# Nanobody replacements against an XRE-family regulator

The target is a DNA-binding transcriptional regulator with an XRE-family HTH domain, from Allisonella histaminiformans.

Target sequence, possibly one domain of the protein: MNAKELIGEMVNERMAKGWTQYRLAKKSGISREAIAKIERGNRTPNLTTFIVLMGAMGIEIELKKESEKK

Starting nanobody, numbered sequentially along the chain: EVQLVESGGGQVETGGSLRLSCQASGSISRIKSMAWFRQRPGKEREFVATILSEDDSTTYGSSVKGRFTISRDNAKSTVYLQMNSLKPEDTAVYYCYASIRFSSSWGQGTQVTVSS

Predicted structure:
């Protein structure tokens, strides 16, 4: 999964929650303008920003090793 | 864990209607919202509609507003998408999505084909 796909999942969750970009900005402390640029693909968020946005929506990010070999 | 199963897809002529269903099972009391997304040929997955568990409020994507209606049964285990006035542009795989407290779940998708 690449960065574009991860940002896509973030947008999917925001939309599924019925949240506006303003609500995500309020909950995350990230400006609405930055969120809009990130969602349009005009700005790549750093790792900290992405984690804060996902956490504002209640999503935890975990590192997952490949599953056990068969 | 929440499992989602879509049904009701198929082929229909332009101007026709279809009703999609999404049955949720497992920890369904933990679902915060249920939504429909679709993936048109050669396009990214796009938002269609959502219904919130708290108050049944709904939100629609601009391309389907006025034509599609999302609803839910009283048990809150099944979500429907009533699709009216279908156009060839609505041809896509439709996916059910559940937003859960700390996670999300996708269905496997159901094909909708709208012919001229």
């Amino acid at each position: 999964m690449n960065a574009k796909e991860l940002i896509g999942e973030m947008v999917n969750e925001r939309m599924a929650k019925g949240w506006t970009q303003y609500r995500l900005a309020k909950k995350s402390g990230i400006s609405r303008e930055a969120i809009a640029k990130i969602e349009r693909g005009n700005r790549t968020p750093n790792l900290t920003t992405f984690i804060v946005l996902m956490g504002a929506m209640g999503i935890e990010i975990e590192l997952k090793k490949e599953s056990e070999k068969k | 864990e929440v499992q989602l199963v879509e049904s009701g897809g198929g082929q229909v002529e332009t101007g026709g209607s279809l009703r999609l269903s999404c049955q949720a099972s497992g920890s369904i009391s933990r679902i915060k919202s249920m939504a429909w997304f679709r993936q048109r040929p050669g396009k990214e997955r796009e938002f269609v509609a959502t219904i919130l568990s708290e108050d049944d409020s709904t939100t629609y994507g601009s391309s389907v507003k006025g034509r599609f209606t999302i609803s839910r049964d009283n048990a809150k285990s099944t979500v429907y998408l009533q699709m009216n006035s279908l156009k060839p542009e609505d041809t896509a795989v439709y996916y059910c999505y559940a937003s859960i407290r700390f996670s999300s779940s996708w269905g496997q998708g159901t094909q909708v084909t709208v012919s001229s």

All structures and outcomes here are computed predictions, plausible but untested by experiment.

## A to V at position 35, F to H at position 102

What do these replacements do to the binder's affinity for the target?

Prediction: They lower it sharply, so the starting design remains the reference, the best so far.

The binder's A35, in CDR1, rests against target A16, while F102, in CDR3, only grazes target G58, I59 and E60. The variant has no reliable bound arrangement. Branched valine may crowd A16, although the histidine could also be responsible.

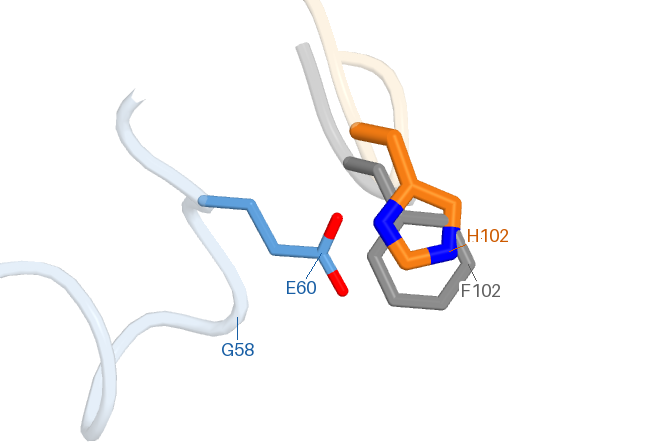
F to H at position 102, with the old side chain gray, the new one orange, and target G58 and E60 blue. The close-ups each come from a single predicted structure, whose polar contacts are dashed; the discussion ignores those that don't recur across predictions.

## L to Q at position 52, F to K at position 102

What would you expect this pair to do to the strength of binding, if anything?

Prediction: Probably strengthen it greatly. Both replacements enter the reference.

In CDR2, Q52 keeps leucine's contact with target K17, and its amide adds a hydrogen bond to the backbone of target A16. Where F102 skimmed a target loop, K102 makes backbone-to-backbone hydrogen bonds with G58 and E60, lies against E60 and forms a salt bridge with it. Both sites seem to welcome polar partners, but their contributions cannot be separated.

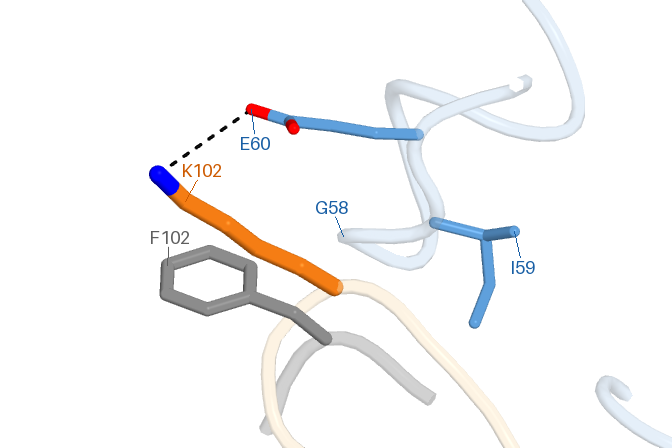
F to K at position 102, with target G58, I59 and E60.

## T to D at position 50, K to I at position 102

How do these changes affect the thermodynamic favourability of binding?

Prediction: It goes down steeply, and the reference stands.

The binder's T50, in CDR2, touches target A16 and hydrogen-bonds to its backbone. Aspartate would bring a charge that is costly to bury there, while isoleucine cannot keep the salt bridge to target E60. Either could explain why no convincing complex emerges.

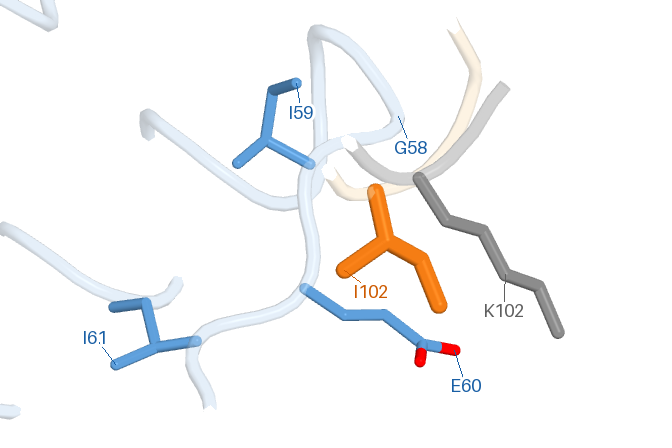
K to I at position 102, overlaid on the reference pose, with target G58, I59, E60 and I61.

## K to R at position 32, S to W at position 53, K to F at position 102

A colleague thinks this variant binds more poorly than the reference. Do you agree?

Prediction: Yes, much more poorly, so it is set aside.

Binder positions 32 and 53 make no lasting target contact before or after. F102 still touches target E60, but the salt bridge and backbone hydrogen bonds disappear, and framework W106 loses its contact with target E9. This suggests that lysine helps secure the target loop, though the other replacements may act indirectly.

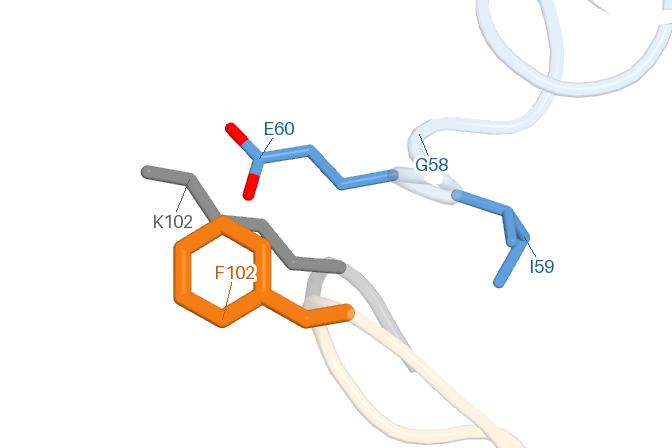
K to F at position 102, with target G58, I59 and E60.

## A to P at position 35, T to L at position 50

What does this combination do to affinity?

Prediction: It lowers it greatly, and neither replacement is kept.

Both original residues meet target A16, and the variant cannot be placed with confidence. Leucine is bulkier than threonine and lacks its hydroxyl, while proline removes a backbone hydrogen-bond donor and may distort the binder's strand.

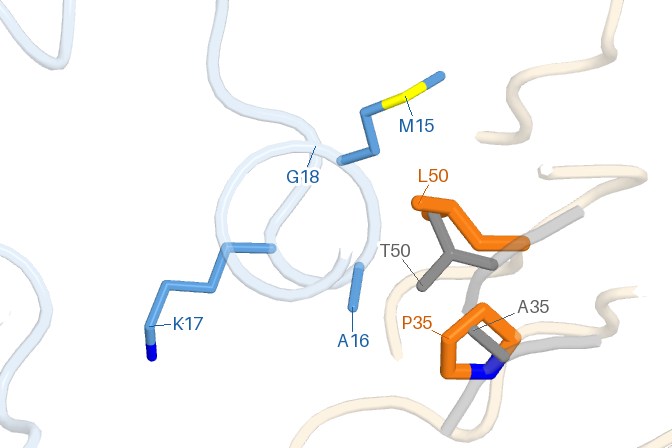
T to L at position 50 and A to P at position 35, with target M15, A16, K17 and G18.

## A to Q at position 35, Q to M at position 52, Y to N at position 97

How would you expect binding strength to respond to these replacements?

Prediction: It probably falls a long way. The reference is unchanged.

The binder's Y97, in CDR3, lies across target N12, E13 and A16 and hydrogen-bonds to E13. Asparagine is probably too short to span that helical surface. Methionine also lacks the amide of Q52, and glutamine needs more room than A35. With no dependable structure for the variant, all remain possible causes.

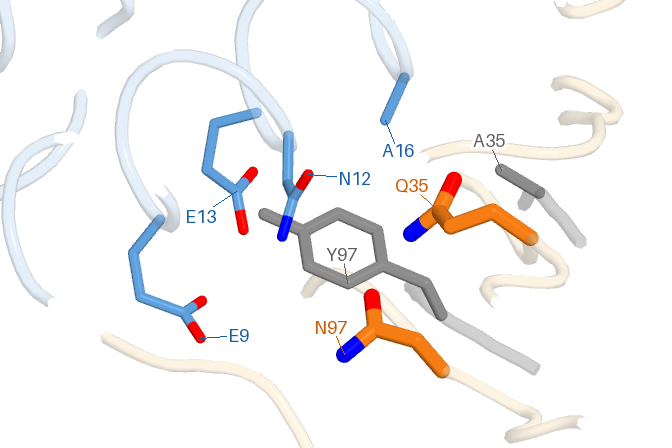
Y to N at position 97 and A to Q at position 35, with target E9, N12, E13 and A16.

## T to M at position 50, Y to L at position 97

What happens to the favourability of binding here?

Prediction: It drops markedly, so both replacements are discarded.

The original residues each combine close packing with a hydrogen bond, T50 to target A16 and Y97 to target E13. Their replacements offer hydrophobic surface without a hydroxyl, which may be why the variant finds no clear docking position.

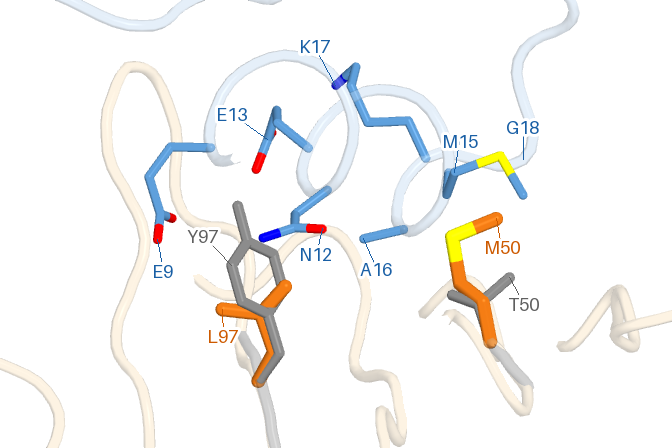
Y to L at position 97 and T to M at position 50, overlaid on the reference pose, with target residues including N12, E13 and A16.

## R to S at position 30, S to A at position 33

Is my colleague right that this variant binds less well than the reference?

Prediction: No, it binds more strongly and becomes the reference.

In CDR1, position 30 has no persistent target contact with either residue. S33 hydrogen-bonds to the backbone of target A16, whereas A33 merely brushes that residue, so the contacts do not explain the gain. Perhaps serine's bond is dispensable because the binder's T50 and Q52 already engage the same backbone.

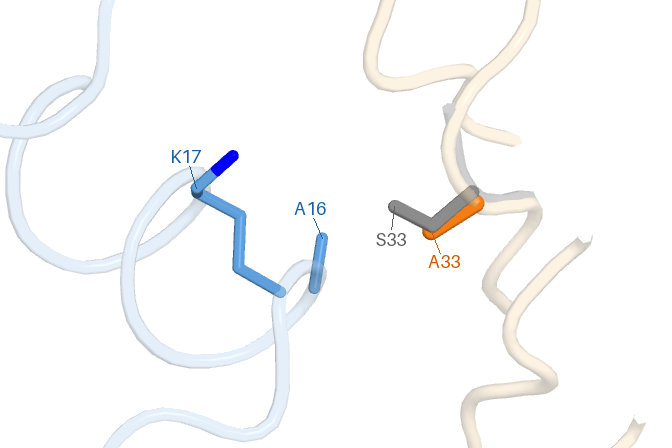
S to A at position 33, with target A16 and K17.

## T to M at position 50, Q to V at position 52

What do these CDR2 replacements do to affinity for the target?

Prediction: They reduce it severely, and the reference stays.

T50 and Q52 both hydrogen-bond to the backbone of target A16, near the end of a helix, where carbonyl groups often need partners. Neither new side chain can donate such a bond, a plausible reason that no trustworthy complex appears.

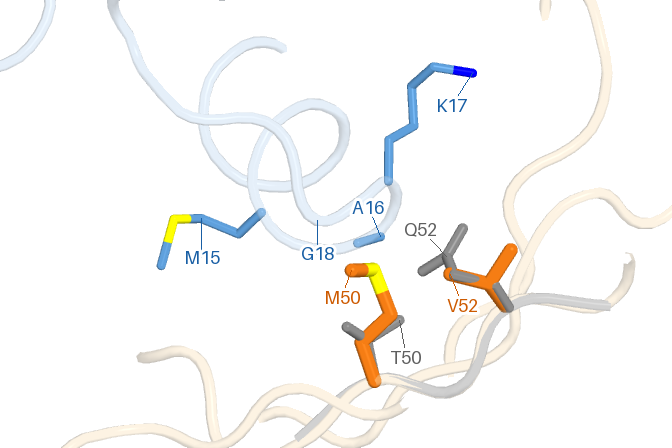
T to M at position 50 and Q to V at position 52, overlaid on the reference pose, with target M15 through G18.

## T to S at position 50, S to D at position 99

What effect, if any, would you expect on the strength of binding?

Prediction: Probably a large weakening. Neither change carries forward.

The binder's S99, in CDR3, hydrogen-bonds to target E13, so aspartate would set like charges together. Serine at position 50 retains a hydroxyl but loses a methyl group that may help it fit against target A16. The variant's placement is uncertain, and either change could matter.

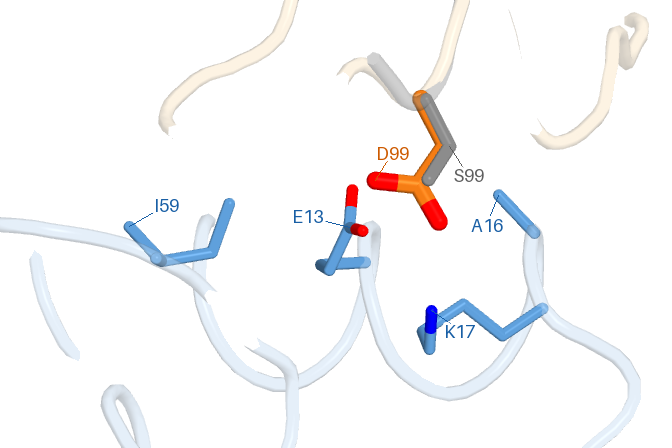
S to D at position 99, overlaid on the reference pose, with target E13, A16, K17 and I59.

## A to V at position 33, Y to R at position 97, S to D at position 99

How is the thermodynamic favourability of binding affected by this trio?

Prediction: It goes far down, leaving the reference in place.

No credible binding geometry results. Arginine might complement target E13 in charge, but it cannot reproduce tyrosine's ring against the helix, and D99 again risks repelling E13. Valine also adds bulk where A33 lightly meets target A16.

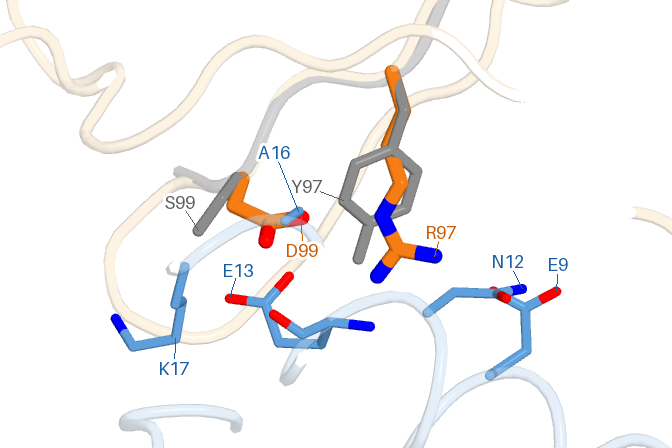
Y to R at position 97 and S to D at position 99, overlaid on the reference pose, with target residues including N12, E13 and A16.

## Y to I at position 97, S to T at position 103

My colleague expects poorer binding than the reference gives. What is your opinion?

Prediction: Your colleague is right, by a wide margin. The variant is dropped.

The binder's S103 only skims target E13 and I59, and threonine is a modest change. Isoleucine removes both the ring and the hydroxyl that Y97 presents to the target helix. That makes it the likelier, though unproven, reason the variant has no assured fit.

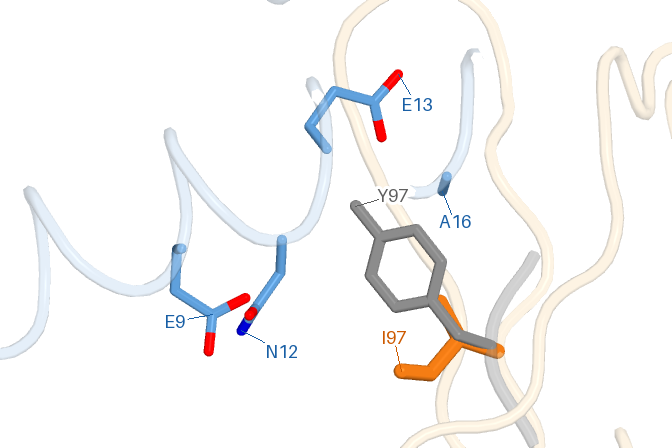
Y to I at position 97, overlaid on the reference pose, with target E9, N12, E13 and A16.

## A to G at position 33, Y to N at position 97

What do these smaller residues do to the binder's affinity?

Prediction: They lower it substantially, and the reference holds.

The bound arrangement is unresolved. Asparagine can form hydrogen bonds but probably cannot cover target N12, E13 and A16 as tyrosine does. Glycine gives up only a glancing contact with target A16, though it may loosen CDR1.

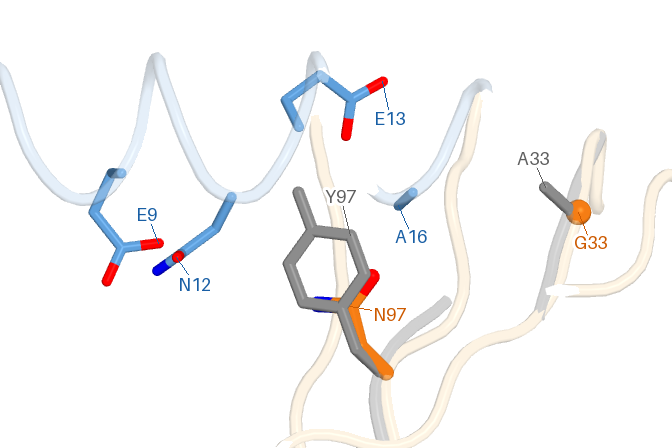
Y to N at position 97 and A to G at position 33, overlaid on the reference pose, with target E9, N12, E13 and A16.

## A to F at position 35, T to S at position 50

Would you expect this pair to alter binding strength?

Prediction: It probably weakens it greatly, so the pair is not retained.

A35 and T50 both sit against target A16. A phenyl ring may overfill the space that alanine occupies, while serine trims threonine's packing surface. The variant settles into no well-defined complex that could distinguish these explanations.

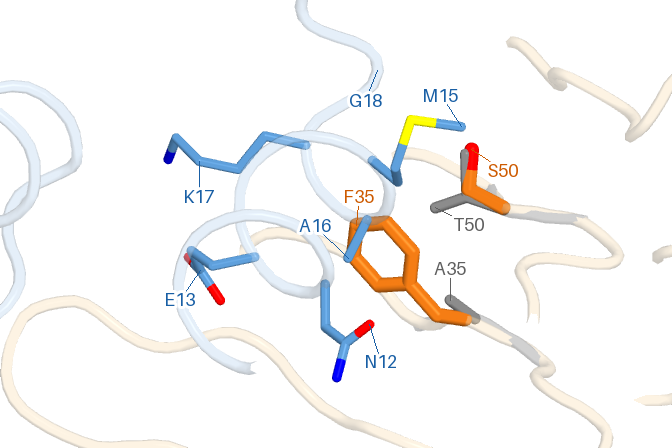
A to F at position 35 and T to S at position 50, overlaid on the reference pose, with target residues including M15, A16 and K17.

## T to R at position 50, S to D at position 104

How do these charged residues affect the favourability of binding?

Prediction: It falls sharply, and the reference remains.

Arginine is probably too long for threonine's place against target A16. The binder's S104 lightly touches target E13, so aspartate there could add repulsion. Both are inferences from the reference, since the variant's own contacts cannot be assigned reliably.

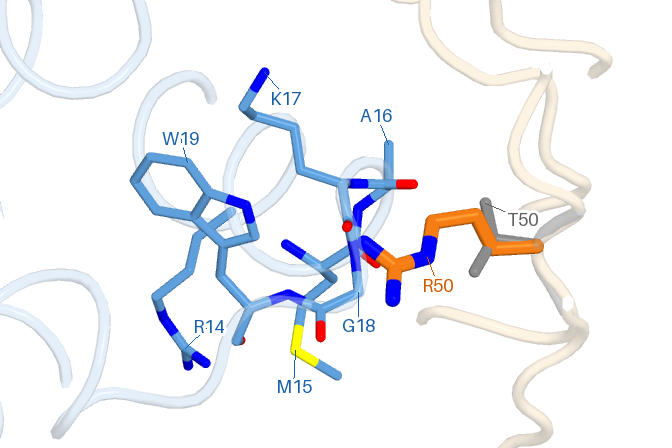
T to R at position 50, overlaid on the reference pose, with target R14 through W19.

## M to I at position 34, I to L at position 100, S to N at position 103

Is it true, as my colleague suspects, that this variant binds more weakly than the reference?

Prediction: No, it binds more strongly, and all three replacements are kept.

Binder positions 34, in CDR1, and 100, in CDR3, have no sustained target contact in either design. N103 retains serine's faint contact with target I59 and loses the one with E13. The contacts leave the gain unexplained, although better support for the binding loops is conceivable.

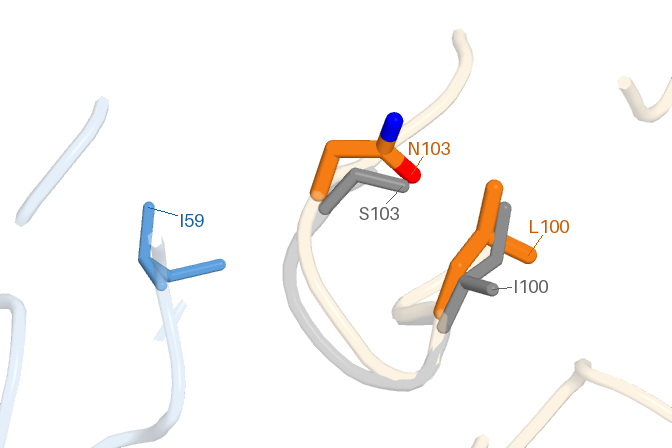
S to N at position 103 and I to L at position 100, with target I59.

## What this target wants from a binder

The best design carries S30, A33, I34, Q52, L100, K102 and N103. Its modelled interface is confident, and it is predicted to bind far better than the starting nanobody.

Final sequence: EVQLVESGGGQVETGGSLRLSCQASGSISSIKAIAWFRQRPGKEREFVATIQSEDDSTTYGSSVKGRFTISRDNAKSTVYLQMNSLKPEDTAVYYCYASLRKNSSWGQGTQVTVSS

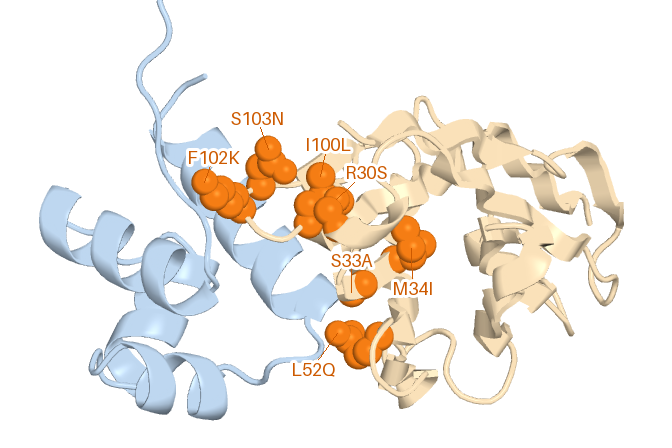
The final complex, with the target pale blue, the binder pale orange and side chains that differ from the start as orange spheres.

Around target A16, the predictions favor a close fit with well-placed hydrogen bonds: a small alanine at binder position 35, threonine at 50 and glutamine at 52. At target E13 they favor neutral hydroxyls, from the binder's aromatic Y97 and small S99. At target E60 they favor lysine at 102, which combines a salt bridge with backbone pairing.

The binder's framework, never varied here, completes the interface. F37 meets target N12, F47 meets M15, E44 forms a salt bridge with K4, and W106 lies against E9 and N12 while hydrogen-bonding to E9.

The predictions argue against enlarging binder A35, replacing T50 or Y97, putting hydrophobic residues at 52 or 102, and placing aspartate near target E13. Because every variant combines replacements, each of these preferences remains an inference.